Q: The target is a pentatricopeptide repeat-containing protein from Lamiales: MTNRCKALMKQIICFSAENKSLSLKLAAWVKSTSPRRTDWLSVLKELERLNHPLYFEVAEHAFTEESFEANIRDYTKIIHCYSKENRLREAENALTAMKNRGFVCDQVTLTALIHMYSKAGNLKLRGRYI

The starting minibinder is: SEREAFRRVPPKIRPLKRAIKEIKDPDLRRKALEHVRESVESIENPELREYAARLFEKLKRKLQ

Predicted starting complex, target first:
């Protein structure tokens, strides 16, 4: 991991909601370091390894950056992650974004989404909502 | 070759059928079916698209 990525990881690990939006810190880091796709992948890989609660916020910011150059594998990855966490709206939003880019959702991703719907439907029938 | 490629597509459809069958909420089941239809319609190869469309229609009939 490069020093610029280590510096961002320290900011994320020490991040407090009271200190402001992580979005502002990420934008400042982008402006000061001009990160490449490999920098984003390095940070996201470490956040995933740590099971860090800010993984999705950082990933969502990366998807907005031209320097990340999101491809079909990136969309597939984040949809799987959302589905595992039962984040139905976010998984659907990511799928829509994927389709708008002209990418075809693969069968494994469809299976993950469908499994998520099964879990959400069962909770809804029991009077619980996710 | 082509025959082997077509043969390998059908085994993947069985997990989708079973998974959709477990969705009890009718609105979520409809959404699931819609996602599958859109994925099939996005297939660029017309022979593969037509084959997948026939599998999808068979899946829909079995869910009714």
């Amino acid at each position: 991991m490069t020093n610029r990525c280590k510096a961002l990881m320290k900011q994320i690990i020490c991040f407090s909601a009271e200190n402001k939006s992580l979005s502002l810190k990420l934008a400042a880091w982008v402006k000061s370091t001009s990160p490449r796709r490999t920098d984003w992948l390095s940070v996201l890989k470490e956040l995933e390894r740590l099971n860090h609660p800010l993984y999705f916020e950082v990933a969502e910011h990366a998807f907005t950056e031209e320097s990340f150059e999101a491809n079909i594998r990136d969309y597939t990855k984040i949809i799987h992650c959302y589905s595992k966490e039962n984040r139905l709206r976010e998984a659907e939003n990511a799928l829509t974004a994927m389709k708008n880019r002209g990418f075809v959702c693969d069968q494994v991703t469809l299976t993950a989404l469908i499994h998520m719907y099964s879990k959400a439907g069962n909770l809804k029938l029991r009077g619980r909502y996710i | 070759s082509e025959r082997e490629a077509f043969r390998r597509v059908p085994p993947k459809i069985r997990p989708l059928k079973r998974a959709i069958k477990e969705i009890k909420d009718p609105d979520l089941r409809r959404k699931a079916l819609e996602h599958v239809r859109e994925s099939v319609e996005s297939i660029e190869n017309p022979e593969l698209r037509e084959y997948a469309a026939r599998l999808f229609e068979k899946l829909k009939r079995k869910l009714q």

A: Every structure and binding outcome here is computed, and none is measured.

Q: Do the binder mutations K12Q, I23V and D27E make it bind the target better?

A: Yes, predicted binding goes up, and all three carry forward. Q12 still rests against target Q107 but loses a backbone hydrogen bond. In the binder's loop, the smaller V23 keeps target Y117 and S118 and releases I114, while binder A32 and H35 pick up target I114 and L113, respectively. Helix 2 may be settling closer. Position 27 has no steady contact either way.

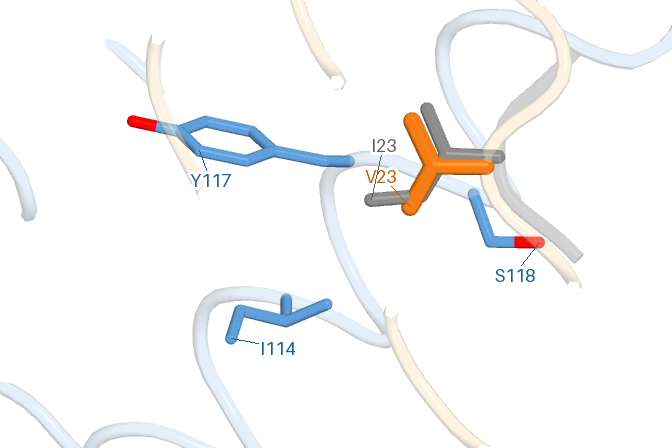
I23V beside target I114, Y117 and S118, with the old side chain gray, the new one orange and target residues blue. Only one of the repeated predictions is pictured each time, with dashes for its possible hydrogen bonds; some don't hold up in repeat predictions, and the text doesn't count them.

Q: Would the A19V, V23I, S42L mutant bind better or worse than the best design so far?

A: Far worse, by prediction. Binder A19 lies against target I114, V23 against Y117 and S118, and S42 against V104. All three grow, so crowding is possible, but the mutant has no reliable placement to confirm it.

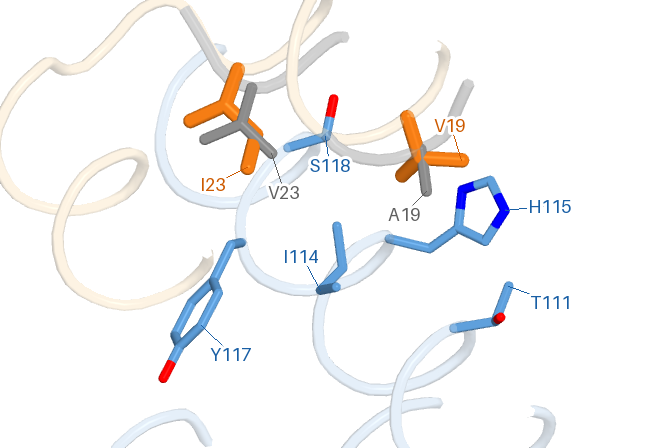
V23I and A19V with target T111, I114, H115, Y117 and S118.

Q: Does the E27S, K31Q, E38L mutant gain or lose affinity?

A: It loses a great deal of predicted affinity, and its position on the target becomes uncertain. Neutral side chains cannot keep helix 2's salt bridges, from K31 to target E92 and from E38 to target K99, which plausibly explains the loss.

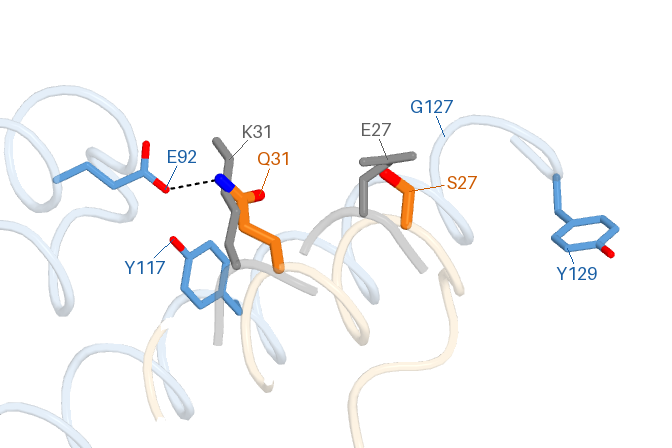
K31Q and E27S with target E92, Y117, G127 and Y129.

Q: Do P11R, H35W and E50R sacrifice binding strength?

A: No, predicted strength improves, making this the best design so far. On helix 2, W35 keeps histidine's contact with target L95 and its hydrogen bond to Y117, and trades L113 for T96. The broader ring may cover this patch better. Neither arginine touches the target steadily, though their share of the gain cannot be separated.

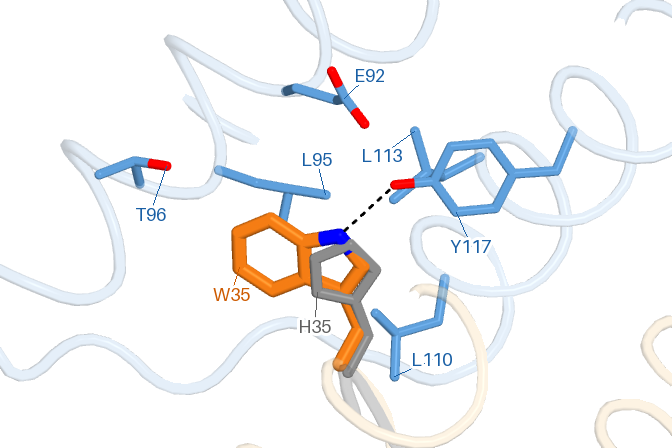
H35W among target L95, T96, L113 and Y117.

Q: Do L28F, K31H and A32S leave binding unchanged?

A: No, predicted binding drops sharply. On helix 2, F28 reaches further than leucine, adding target L88 and G121. However, H31 loses the salt bridge to target E92, and the polar S32 loses target Y117. The extra aromatic contact apparently does not compensate.

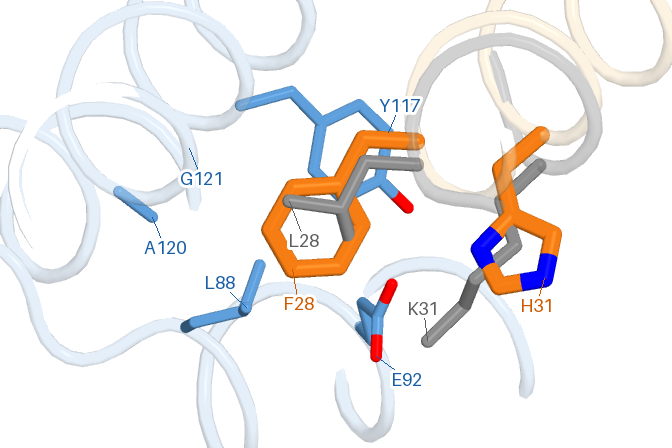
L28F and K31H with target L88, E92, Y117, A120 and G121.

Q: Can the E22H, V36F, S39I, S42F mutant out-bind the best design so far?

A: No, it is predicted to fall short. The hydrophobic I39 gains a hold on target Q107 and L110, and F42 spreads from target V104 through Q107, while F36 only grazes the surface. But the binder shifts, its helix 1 lets go of target Q107, and the backbone hydrogen bond to target S118 passes from position 22 to A19. New contacts seem to come at the expense of old ones.

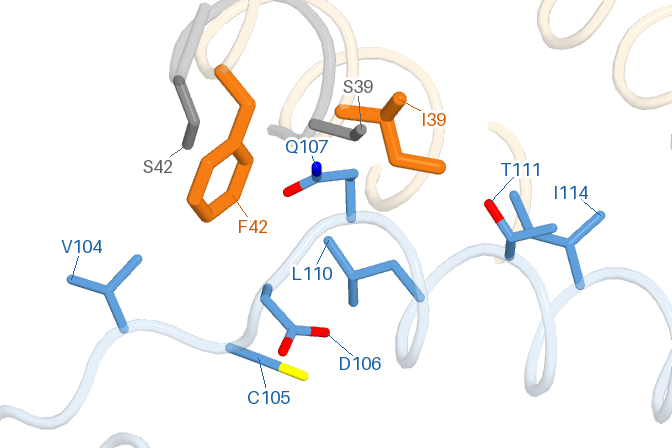
S42F and S39I with target V104, C105, D106, Q107 and L110, the old binder overlaid on the new pose.

Q: Do Q12M, D25E and K31E improve binding?

A: No, modelled binding is far worse, with no dependable arrangement of the complex. E31 puts a negative charge where lysine pairs with target E92, so repulsion is likely. The other mutations may disturb Q12's contact with target Q107 and D25's salt bridge to target K124.

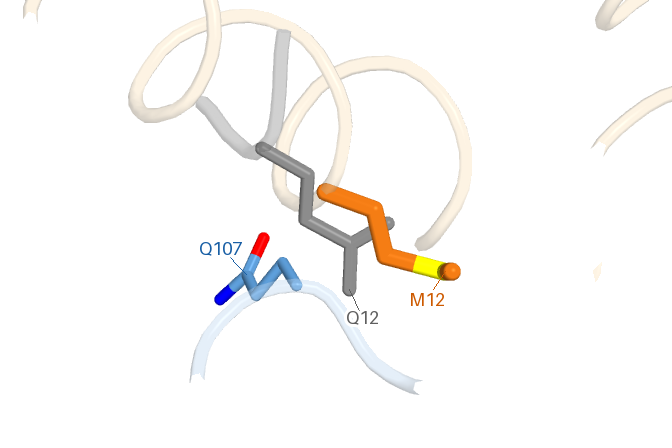
Q12M beside target Q107.

Q: Would the E22R, K24Q, V36L mutant bind the target better or worse than the best design so far?

A: Much worse, in the prediction. R22 keeps the backbone hydrogen bond to target S118, Q24 in the loop gains target L125, and position 36 remains marginal. Binder W35 gains target L110, while binder P15 loses target Q107. These modest changes do not explain so large a drop.

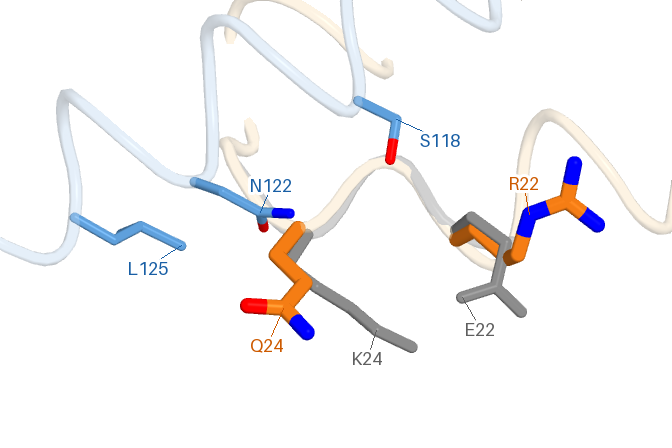
E22R and K24Q with target S118, N122 and L125.

Q: Tell me whether the P15V, I20V, K31R, E38D mutant gains or loses affinity.

A: It gains predicted affinity and becomes the best design so far. The target partners stay the same: V15 meets Q107, V20 meets I114, and R31 and D38 form salt bridges with E92 and K99. Replacing proline may steady helix 1, and arginine may suit both target E92 and the nearby Y117 ring, but the contacts single out no cause.

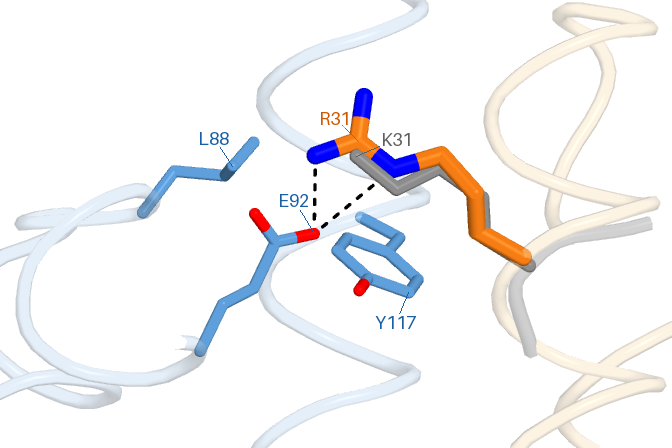
K31R with target L88, E92 and Y117.

Q: Do Q12S, L16M and A19V cost binding strength?

A: Yes, the predicted cost is large. On helix 1, the shorter S12 loses target Q107, and M16 loses leucine's hold on target Q107 and L110. V19 keeps target I114, but binder V20 and A32 come away from it. Despite new contacts elsewhere, the hydrophobic center appears to loosen.

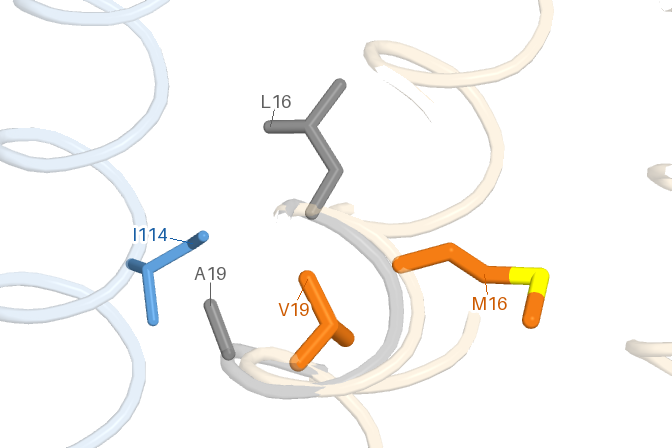
L16M and A19V with target I114, the old binder overlaid on the new pose.

Q: Is binding unchanged with A19I, V20D and D25S?

A: No, computed binding falls steeply. I19 still meets target I114, but D20 leaves it, as one might expect of a charge facing a hydrophobic side chain. The neutral S25 gives up the salt bridge to target K124. Either loss could matter.

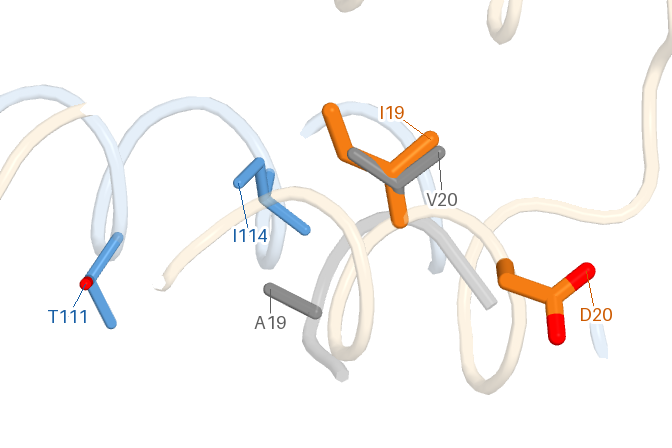
A19I and V20D with target T111 and I114.

Q: Can the A19T, W35V, S42V mutant beat the best design so far?

A: No, it is predicted to fall far short. T19 and V42 retain target I114 and V104, respectively. The small V35 still touches target L95 and Y117 but loses T96 and the hydrogen bond to Y117, making it the likeliest cause.

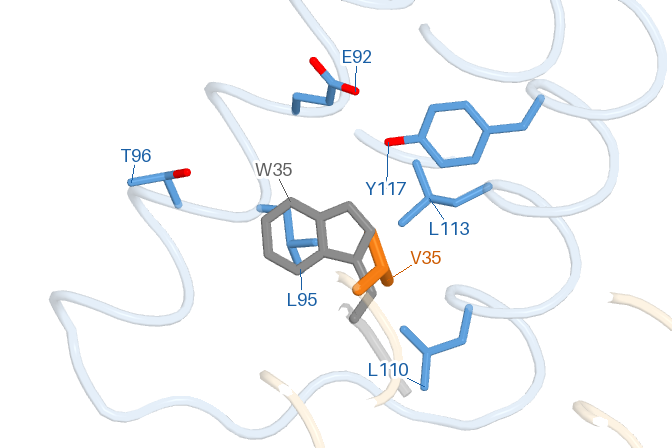
W35V among target L95, T96 and Y117.

Q: Do Q12F, A19N, L28E and D38S make it bind better?

A: No, it is expected to bind far worse, and no clear binding mode emerges. E28 brings a charge to where leucine covers target Y117 and A120, and S38 cannot form the salt bridge to target K99. The larger F12 and N19 might also fit poorly by target Q107 and I114.

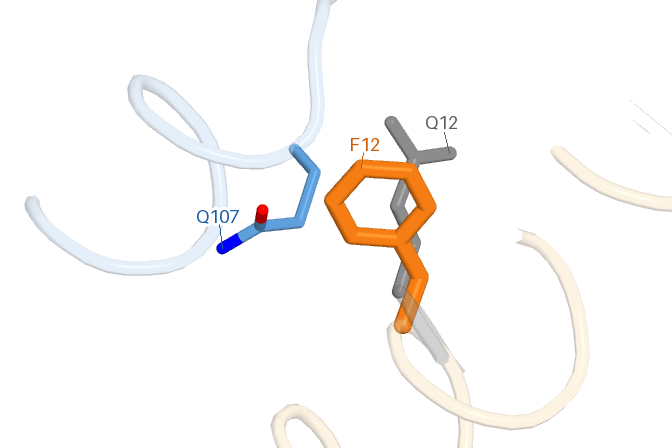
Q12F beside target Q107, the mutant overlaid on the earlier design's pose.

Q: Would the V15I, A19D, S39A mutant bind better or worse?

A: Neither; predicted binding is about the same, so the mutations are not kept. I15 stays on target Q107, and position 39 still only brushes the surface. D19 keeps target I114 and adds hydrogen bonds to T111 and H115. Those bonds may simply repay the cost of taking aspartate out of water.

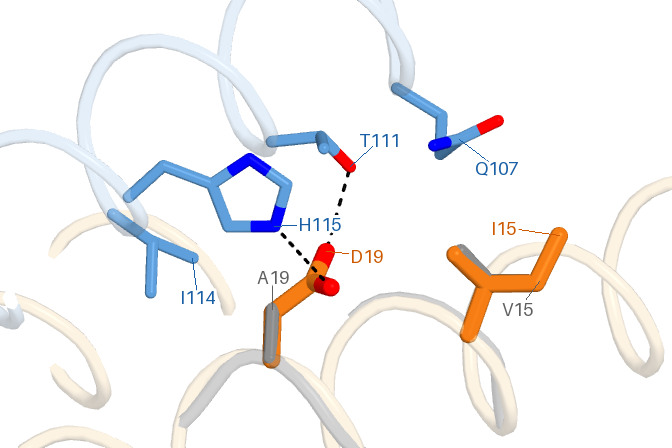
A19D and V15I with target Q107, T111, I114 and H115.

Q: Is affinity gained or lost with L16K, A19G, V23F and A32I?

A: Much of the predicted affinity is lost, and the binder cannot be placed with confidence. K16 puts a charge where leucine meets target L110, and G19 may weaken helix 1. F23 and I32 could crowd target Y117, where smaller side chains otherwise sit.

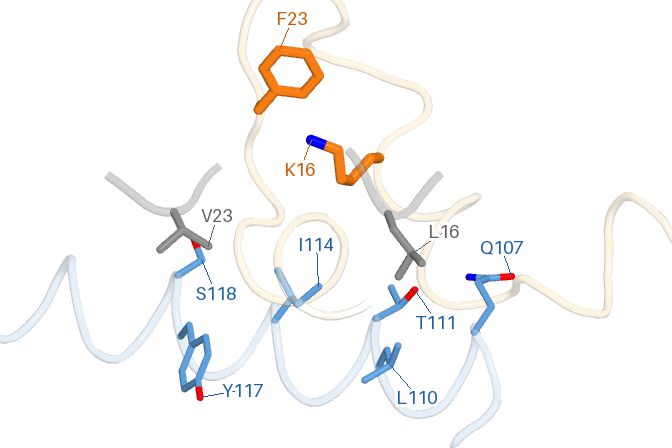
V23F and L16K with target Q107, L110, Y117 and S118, the mutant overlaid on the earlier design's pose.

Q: Do L16V, D25P and W35G sacrifice strength?

A: Yes, predicted strength collapses, leaving no trustworthy pose. G35 removes the ring that covers target L95, T96 and Y117, P25 removes the charge that pairs with target K124, and V16 shortens the reach toward target L110. All three may contribute.

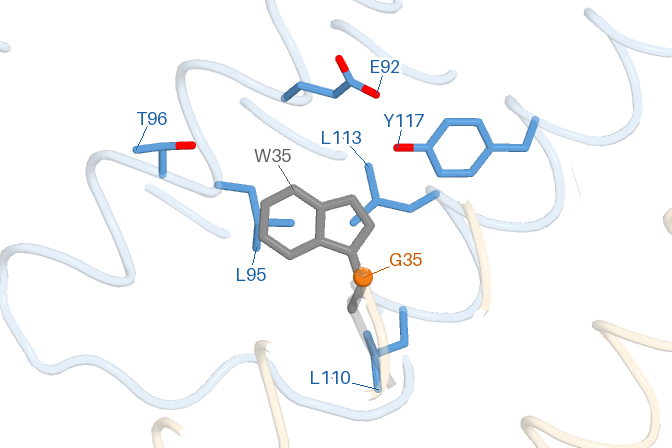
W35G among target L95, T96 and Y117.

Q: Does binding stay the same with L16I, R31P, W35I and V36F?

A: No, modelled binding goes down. I35 finds a hydrophobic patch of target L110, L113 and I114 but loses the hydrogen bond to Y117. P31 forfeits the salt bridge to target E92 and may distort helix 2, where A32 loses its contacts. I16 only skims the target, and F36 has no lasting contact.

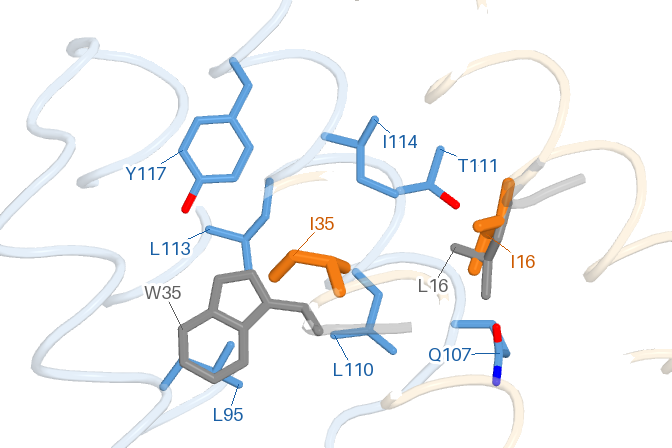
W35I and L16I with target L95, Q107, L110, L113, I114 and Y117.

Q: Can the Q12N, V20M, R31F, D38E mutant out-bind the best design so far?

A: No, it trails far behind in the prediction, without a convincing bound position. F31 cannot form the salt bridge to target E92, while N12 and M20 change the shapes facing target Q107 and I114. E38 is less suspect, since it pairs with target K99 in earlier designs.

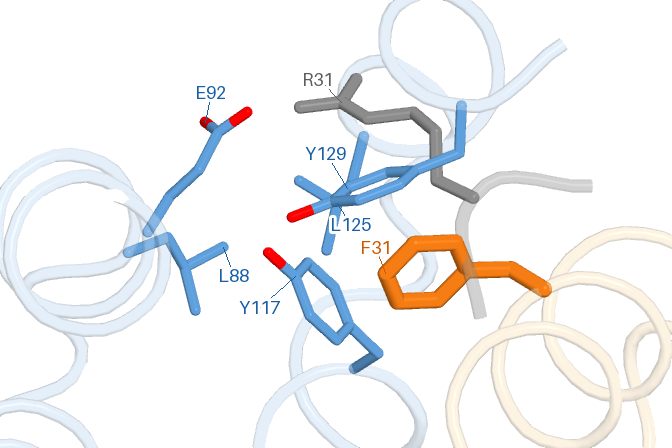
R31F with target L88, E92 and Y117.

Q: Which design is best overall?

A: The one combining P11R, K12Q, P15V, I20V, I23V, D27E, K31R, H35W, E38D and E50R. It is predicted to bind far better than the start, with a confidently modelled interface.

Its sequence is: SEREAFRRVPRQIRVLKRAVKEVKDPELRRRALEWVRDSVESIENPELRRYAARLFEKLKRKLQ

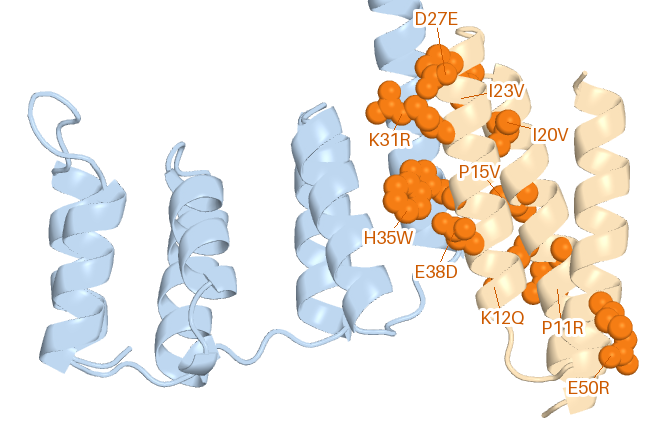
The whole final complex, with the target pale blue, the binder pale orange and side chains that differ from the start as orange spheres.

Q: What does this target want from a binder?

A: The predictions favor compact hydrophobic side chains along target L110, I114 and Y117, supplied by binder L16, A19, V20, V23, L28 and A32. They also favor a large, hydrogen-bonding ring at binder position 35, where tryptophan covers target L95, T96 and Y117. Around this center, binder R31, D38 and D25 pair with target E92, K99 and K124, respectively, while binder Q12 and V15 rest on target Q107.

The predictions disfavor mutants that remove those charges, shrink W35 or put a charge at binder position 16, 20 or 28. Extra bulk at 19, 23, 32 or 42 generally accompanies weaker predicted binding, although aspartate at 19, which finds hydrogen-bond partners, is tolerated. Because every mutant changes several residues, each preference for a single position remains an inference.